# A helical minibinder against ribosomal protein uS5

A lone phenylalanine marks this site on small ribosomal subunit protein uS5 from Pelobacter propionicus. It sits on a strand among aliphatic side chains, in a patch that extends onto a neighbouring helix and is bordered by charged residues.

Target sequence: MSRVNPADLNLTDRVVHISRVAKVVKGGRRFSFSALIVVGDGCGYVGYGLGKANEVPEAIRKGVEQAKKNLIKVPVNQNQTIPFEIEGKFGAGRLLMKPASAGTGVIAGGAARAIFEAAGINNILSKCLGSNNPHNVVKAAFAGLQRLKSPEELAARRGITE

Starting binder, 83 residues: HHMTPEEKERENERLMKEFWMYLADFINRYQGTEDKALLQREFRKILRKLRIRSPELLREIERFGREFWEYLREKYRAKVANQ

A model of the two together, with the target as the first chain:
Amino acid sequence: MSRVNPADLNLTDRVVHISRVAKVVKGGRRFSFSALIVVGDGCGYVGYGLGKANEVPEAIRKGVEQAKKNLIKVPVNQNQTIPFEIEGKFGAGRLLMKPASAGTGVIAGGAARAIFEAAGINNILSKCLGSNNPHNVVKAAFAGLQRLKSPEELAARRGITE
Amino acid sequence: HHMTPEEKERENERLMKEFWMYLADFINRYQGTEDKALLQREFRKILRKLRIRSPELLREIERFGREFWEYLREKYRAKVANQ
Repeated sequence: MSRVNPADLNLTDRVVHISRVAKVVKGGRRFSFSALIVVGDGCGYVGYGLGKANEVPEAIRKGVEQAKKNLIKVPVNQNQTIPFEIEGKFGAGRLLMKPASAGTGVIAGGAARAIFEAAGINNILSKCLGSNNPHNVVKAAFAGLQRLKSPEELAARRGITE
Repeated sequence: HHMTPEEKERENERLMKEFWMYLADFINRYQGTEDKALLQREFRKILRKLRIRSPELLREIERFGREFWEYLREKYRAKVANQ
């Protein structure tokens, strides 16, 4: 997978999840915040990041910067869907993702929806088969989407290995 | 309707988790918005839905709201500067 310079893309970010995390330190309890962020250009590039900081805005900024460094390219086709059915897995997370025809829309829970919309996937059927934890859902989605190849890419590989 | 200290703490934890969910949605919806009156009005709707009775919890949530307004203004200024 070729690396892309995030500055060359028109990226939009979304907050998927915010949580407060307690830290036990000498002298009592302190809090930090975690922000799960998705970025994408609406044209196949999408990334996620997890930011942690003592304040919510800084956690979001860190998550955005991490997401920009972890972009993948999803081979979104002419119907604004994925080319093949795939199941992504990460930890307890399992996410089934199926191509859908134009006009179907995004059938997904909130975390997965954020990813699909950021990637420019406007027609997809998805079902959470495992954990509903947003962190596991996001990671499961990326594990699956990362493995997709376009039909053209698959044809080129068969020509090499024949 | 007397709540034990333990029951009160559990309710506050539930309210905070629900607040984080509403805040995330609020951020996504209003990124780049400059209309302060709109933002304040919509944020207050979140507080009413939560029906917070603890003065300490309400002050904490309002403090986060003020810090968050600065983040929204920063995003707006960045958007305008890039046009």

Binder helix 1 lies mainly against the target's strands, while helix 3 reaches from those strands to the target's helix. Each round ranks a variant against the best design so far. All structures and effects here come from computation, not from experiment.

## Around target V15 and D13

Round 1 combines N28->W and K75->N. Binder N28, on helix 1, rests against target R14 and V15 and hydrogen-bonds to the V15 backbone; K75, on helix 3, pairs with target D13. In summary, the prediction is a large setback. The variant has no reliable placement, and the two effects cannot be separated.

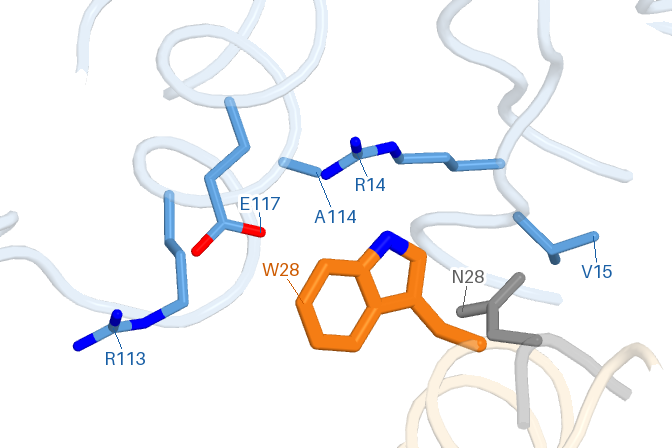
N28->W near target R14 and V15, with the old side chain gray, the new one orange and target residues blue. Here and below, any dashes link polar atoms that lie close in one sampled model; the discussion ignores those that don't recur across predictions.

Round 2 makes N28->F alone, replacing the same hydrogen-bonding amide. As for this variant, it ends up with far worse predicted binding. Its position is also uncertain, but a phenyl ring cannot supply that backbone bond and may be too bulky here.

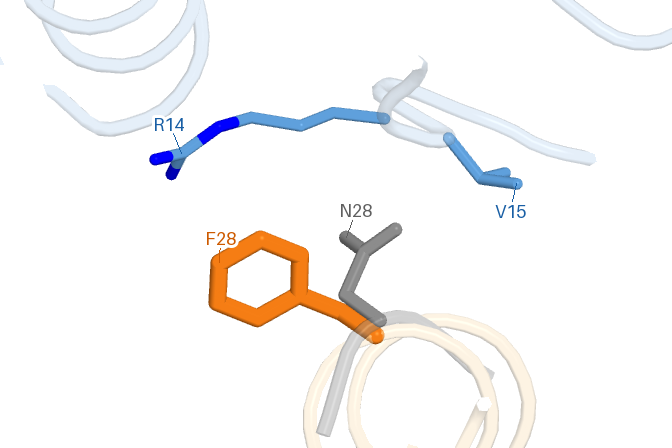
N28->F, overlaid on the earlier pose, beside target R14 and V15.

Round 3 pairs A24->F with K75->N. Binder A24, on helix 1, grazes target V15 and I18, while K75 bridges to target D13. Swapped into the starting design, the pair severely impairs modelled binding. No dependable complex emerges; crowding by the ring, the missing charge or both could be responsible.

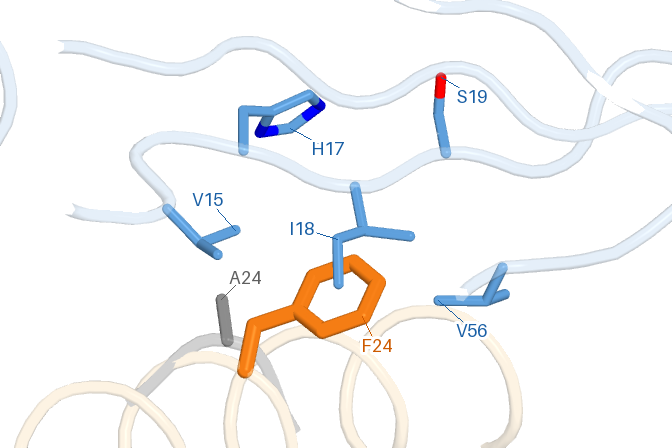
A24->F, overlaid on the earlier pose, near target V15, H17 and I18.

Round 4 tries N28->Q and K75->L, changing the partners of target V15 and D13. Frankly, this looks like a long step backward in the calculation. Again the binder cannot be placed with confidence. Glutamine may hold its amide too far out, though the lysine is lost as well.

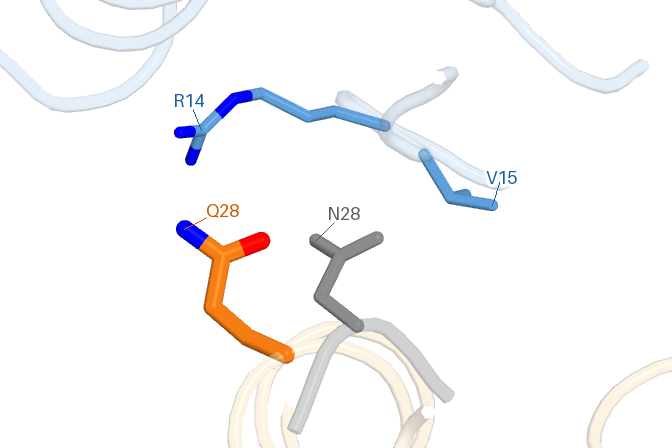
N28->Q beside target R14 and V15.

## Helix 3 and the central patch

Round 5 makes E74->K, reversing a helix 3 charge that pairs with target R61. The computed verdict is a setback, so the starting design stays. K74 finds no lasting partner, binder Y71 leaves R61, and binder K75 loses target D13. Repulsion from the arginine plausibly loosens this end of the helix.

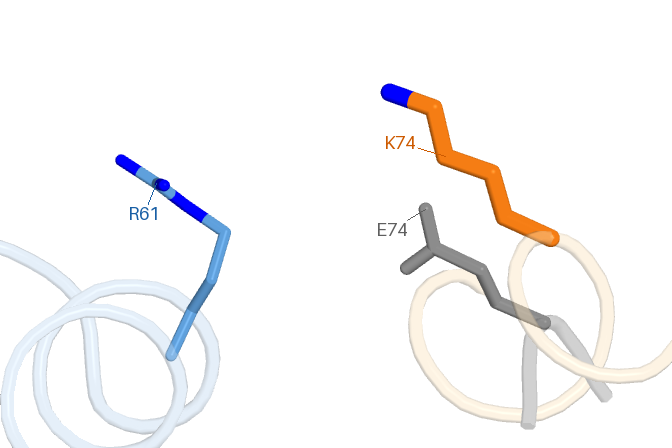
E74->K beside target R61.

Round 6 makes F68->V on helix 3, where the phenylalanine has no consistent contact with the target. Here the binder ends up with far better predicted binding, and V68 is carried forward. The valine makes no consistent contact in this model either, so contacts do not explain the gain. Perhaps a smaller residue lets the helices settle differently.

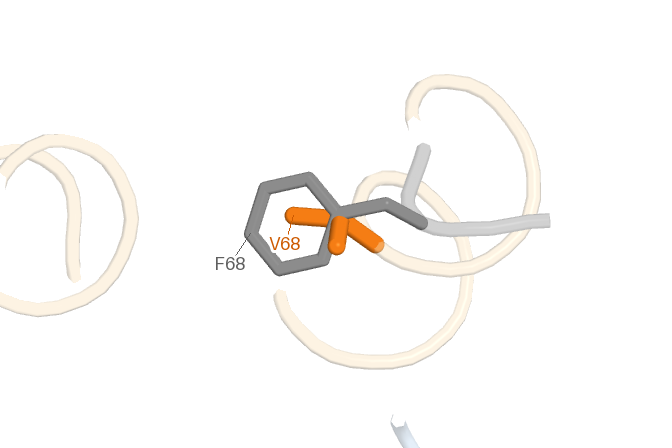
F68->V, with no target residue near enough to draw.

Round 7 combines W20->L and E67->L. Binder W20, on helix 1, covers target I18, R20, F33 and V56; E67, on helix 3, touches target P57 and lies near the like-charged E55. Introduced into the best design so far, the pair boosts modelled binding, and both are kept.

Binder L20 now meets target I18, S19 and R20, and L67 lies against target E55 and P57. Elsewhere, binder E9 and R63 gain salt bridges to target R29 and E55 respectively, and binder M16 reaches target R20, although binder L23 leaves I18. Relief of charge repulsion is a reasonable explanation, but neither leucine is tested alone.

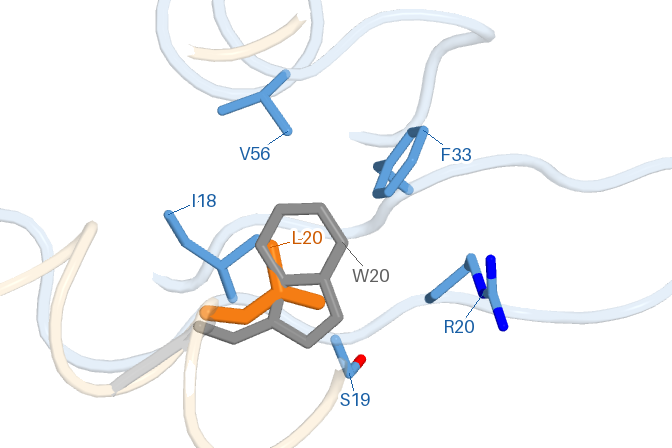
W20->L among target I18, S19, R20, F33 and V56.

## The polar rim and the strands

Round 8 makes E9->Q and M16->E on helix 1, where E9 pairs with target loop residue R29 and M16 leans on target R20. This looks like a step backward in the prediction. Q9 loses its partner, while E16 keeps the packing and adds a salt bridge to R20, which binder L20 no longer touches. The new bridge apparently fails to repay the losses.

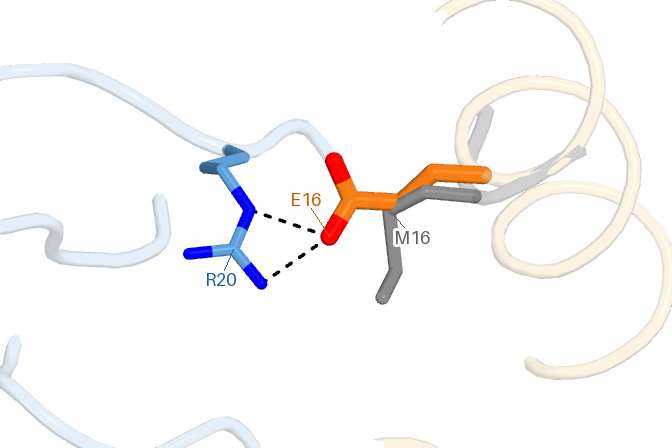
M16->E beside target R20.

Round 9 tests N28->Q by itself, at the residue that touches target R14 and V15 and bonds to the V15 backbone. In short, it is a large predicted setback. Q28 retains only R14; binder L67 also loses target E55, though L23 regains target I18. An extra methylene seems enough to spoil the hydrogen-bond geometry, consistent with every earlier replacement here.

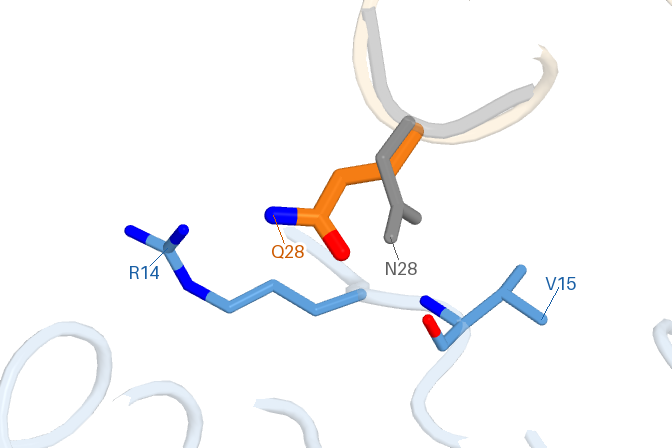
N28->Q with target R14 and V15.

Round 10 makes R63->H on helix 3, replacing the salt-bridge partner of target E55. As for predicted binding, it ends up about where it was, and R63 stays. H63 only brushes E55, while binder L20 picks up target F33. This bridge appears to contribute little, or the added packing offsets its loss.

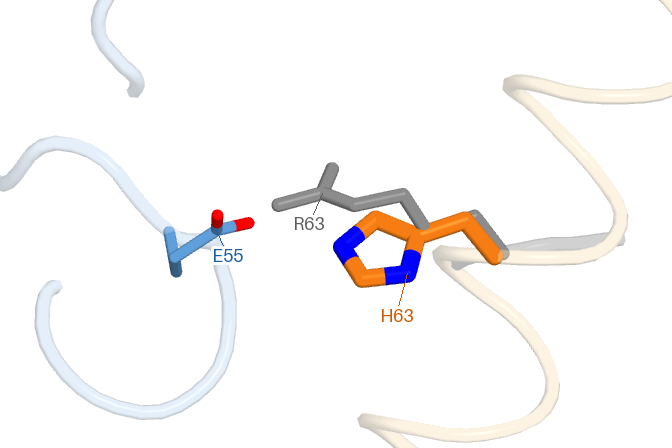
R63->H beside target E55.

Round 11 combines A24->Y and I27->P on helix 1. A24 now sits against target V15 and I18, and I27 lightly touches those residues and target I60. Placed in the best design so far, the pair sharply impairs computed binding. There is no trustworthy complex to inspect. Tyrosine may crowd the strand and proline may distort the helix; either could suffice.

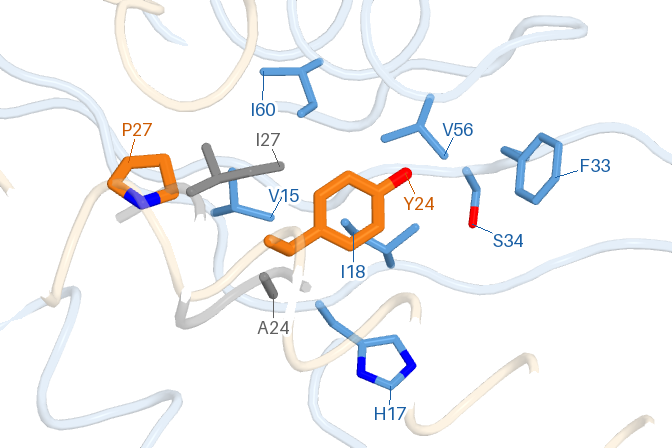
A24->Y and I27->P, overlaid on the earlier pose, near target V15, I18 and I60.

Round 12 makes E13->D on helix 1 and E60->Q on helix 3, whose glutamates pair with target R29 and R20 respectively. Honestly, the prediction looks like a wash, and neither is kept. D13 bridges to both arginines, Q60 disengages, and binder L20 gains target F33. One acid may simply take over from another at R20.

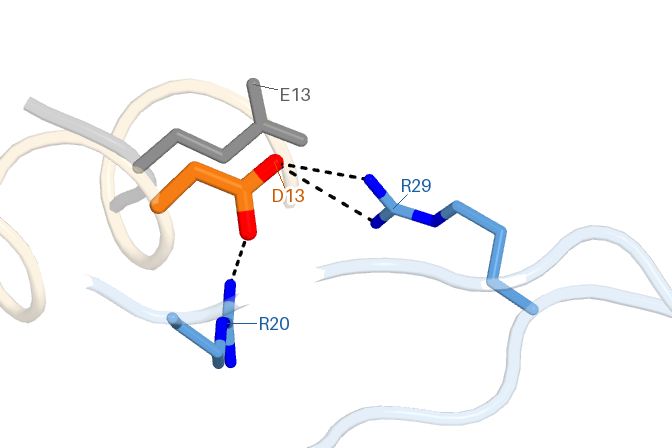
E13->D with target R20 and R29.

## The hydrophobic face and its flanks

Round 13 makes F64->S, removing a helix 3 ring that lies against target F33. The computed verdict is an improvement, and S64 is carried forward. Serine scarcely reaches F33, but binder L20, L23 and I27 now settle onto target F33, V56 and V15 respectively. The ring may have been keeping helix 1 from seating fully.

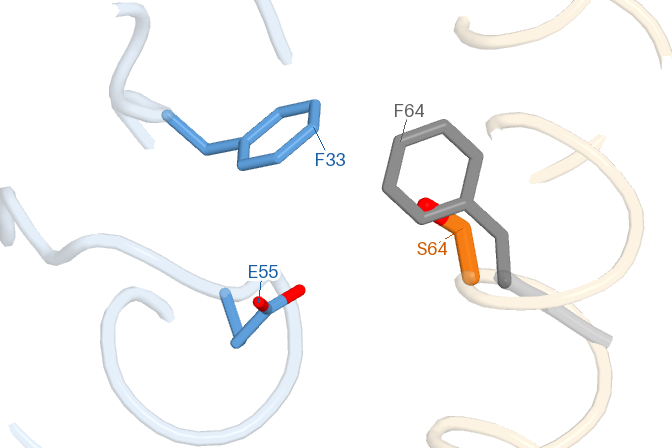
F64->S near target F33 and E55.

Round 14 makes Y71->K on helix 3, where the tyrosine spans P57, I60 and R61 of the target's helix. With lysine, the binder ends up binding worse in the model. K71 keeps only P57. Binder Q31 gains a hydrogen bond to target D13, but I27 loses target V15 and E74 loses R61. A slender cation probably substitutes poorly for a broad ring beside an arginine.

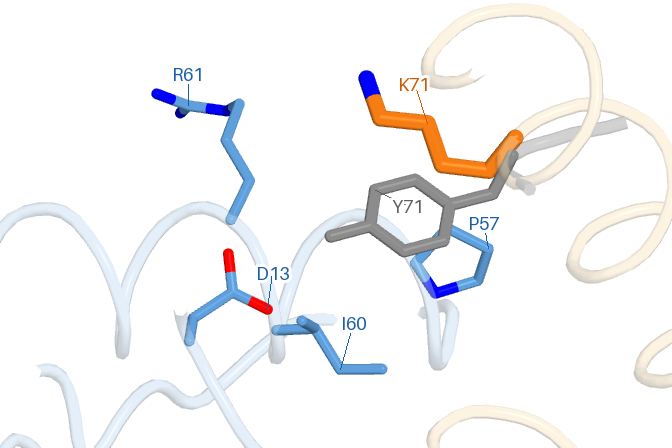
Y71->K among target D13, P57, I60 and R61.

Round 15 makes A24->V, enlarging the residue against target V15 and I18. Swapped in, it leaves predicted binding essentially unchanged, so alanine stays. V24 adds target H17, while binder I27 loses V15. There seems to be room for a modest enlargement, without net benefit.

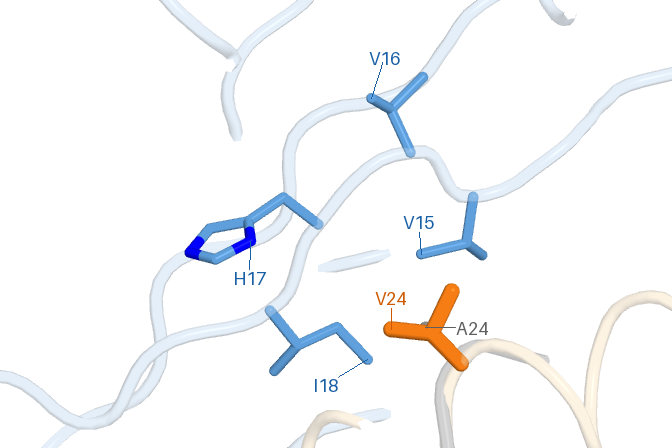
A24->V beside target V15, V16, H17 and I18.

Round 16 pairs L39->M, on helix 2 and without a regular target contact, with R63->H, at the bridge to target E55. This too looks like a wash in the calculation, and neither is kept. M39 stays uninvolved, H63 hydrogen-bonds to E55, and binder E9 loses target R29. As in round 10, arginine seems optional at position 63.

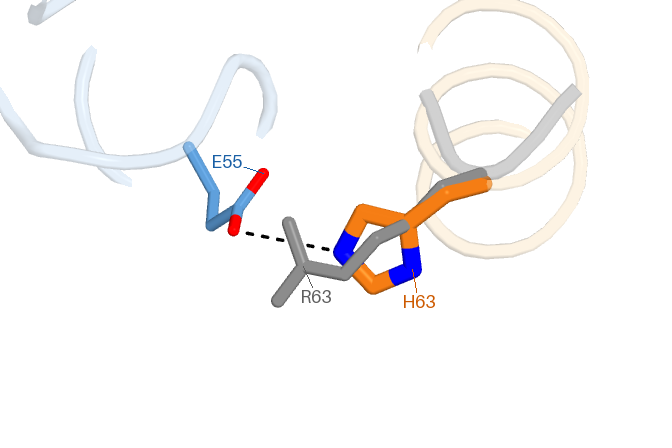
R63->H with target E55.

## The interface as a whole

The best design overall is the round 13 variant, carrying W20->L, F64->S, E67->L and F68->V. Its predicted binding is far better than that of the start, and its interface is modelled with confidence.

Final sequence: HHMTPEEKERENERLMKEFLMYLADFINRYQGTEDKALLQREFRKILRKLRIRSPELLREIERSGRLVWEYLREKYRAKVANQ

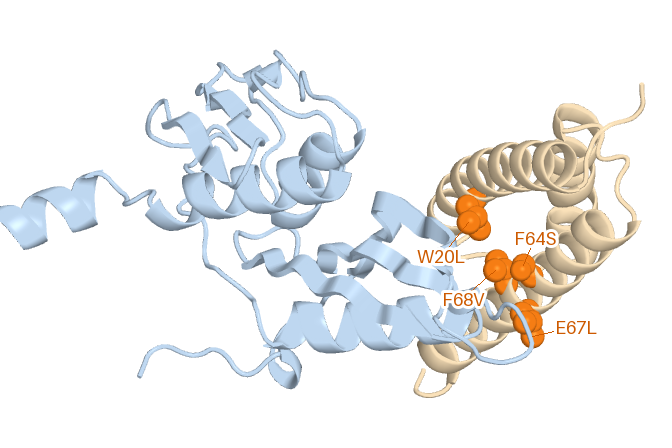
The final complex, with the target pale blue, the binder pale orange and side chains that differ from the start as orange spheres.

Along the target's strands, the predictions favor asparagine at binder position 28, hydrogen-bonded to the backbone of target V15. They favor a small residue at 24, alanine or valine, and the best design surrounds it with aliphatic L20, L23 and I27 over target V15, I18, F33 and V56.

On helix 3, they favor smaller side chains than phenylalanine at 64 and 68, with V68 touching target V56 in the final model. Tyrosine at 71 suits the target's helix, as does glutamate at 74 opposite target R61. Leucine at 67, beside target E55, is supported only together with L20. The rim looks more negotiable: histidine serves at 63, and the acid facing target R20 can apparently move, while binder K75 is never tested alone.

The predictions argue against lengthening the side chain at 28 or making it aromatic, and against placing lysine near target R61. Large rings at 24 and proline at 27 also look risky, though that evidence comes only from paired substitutions.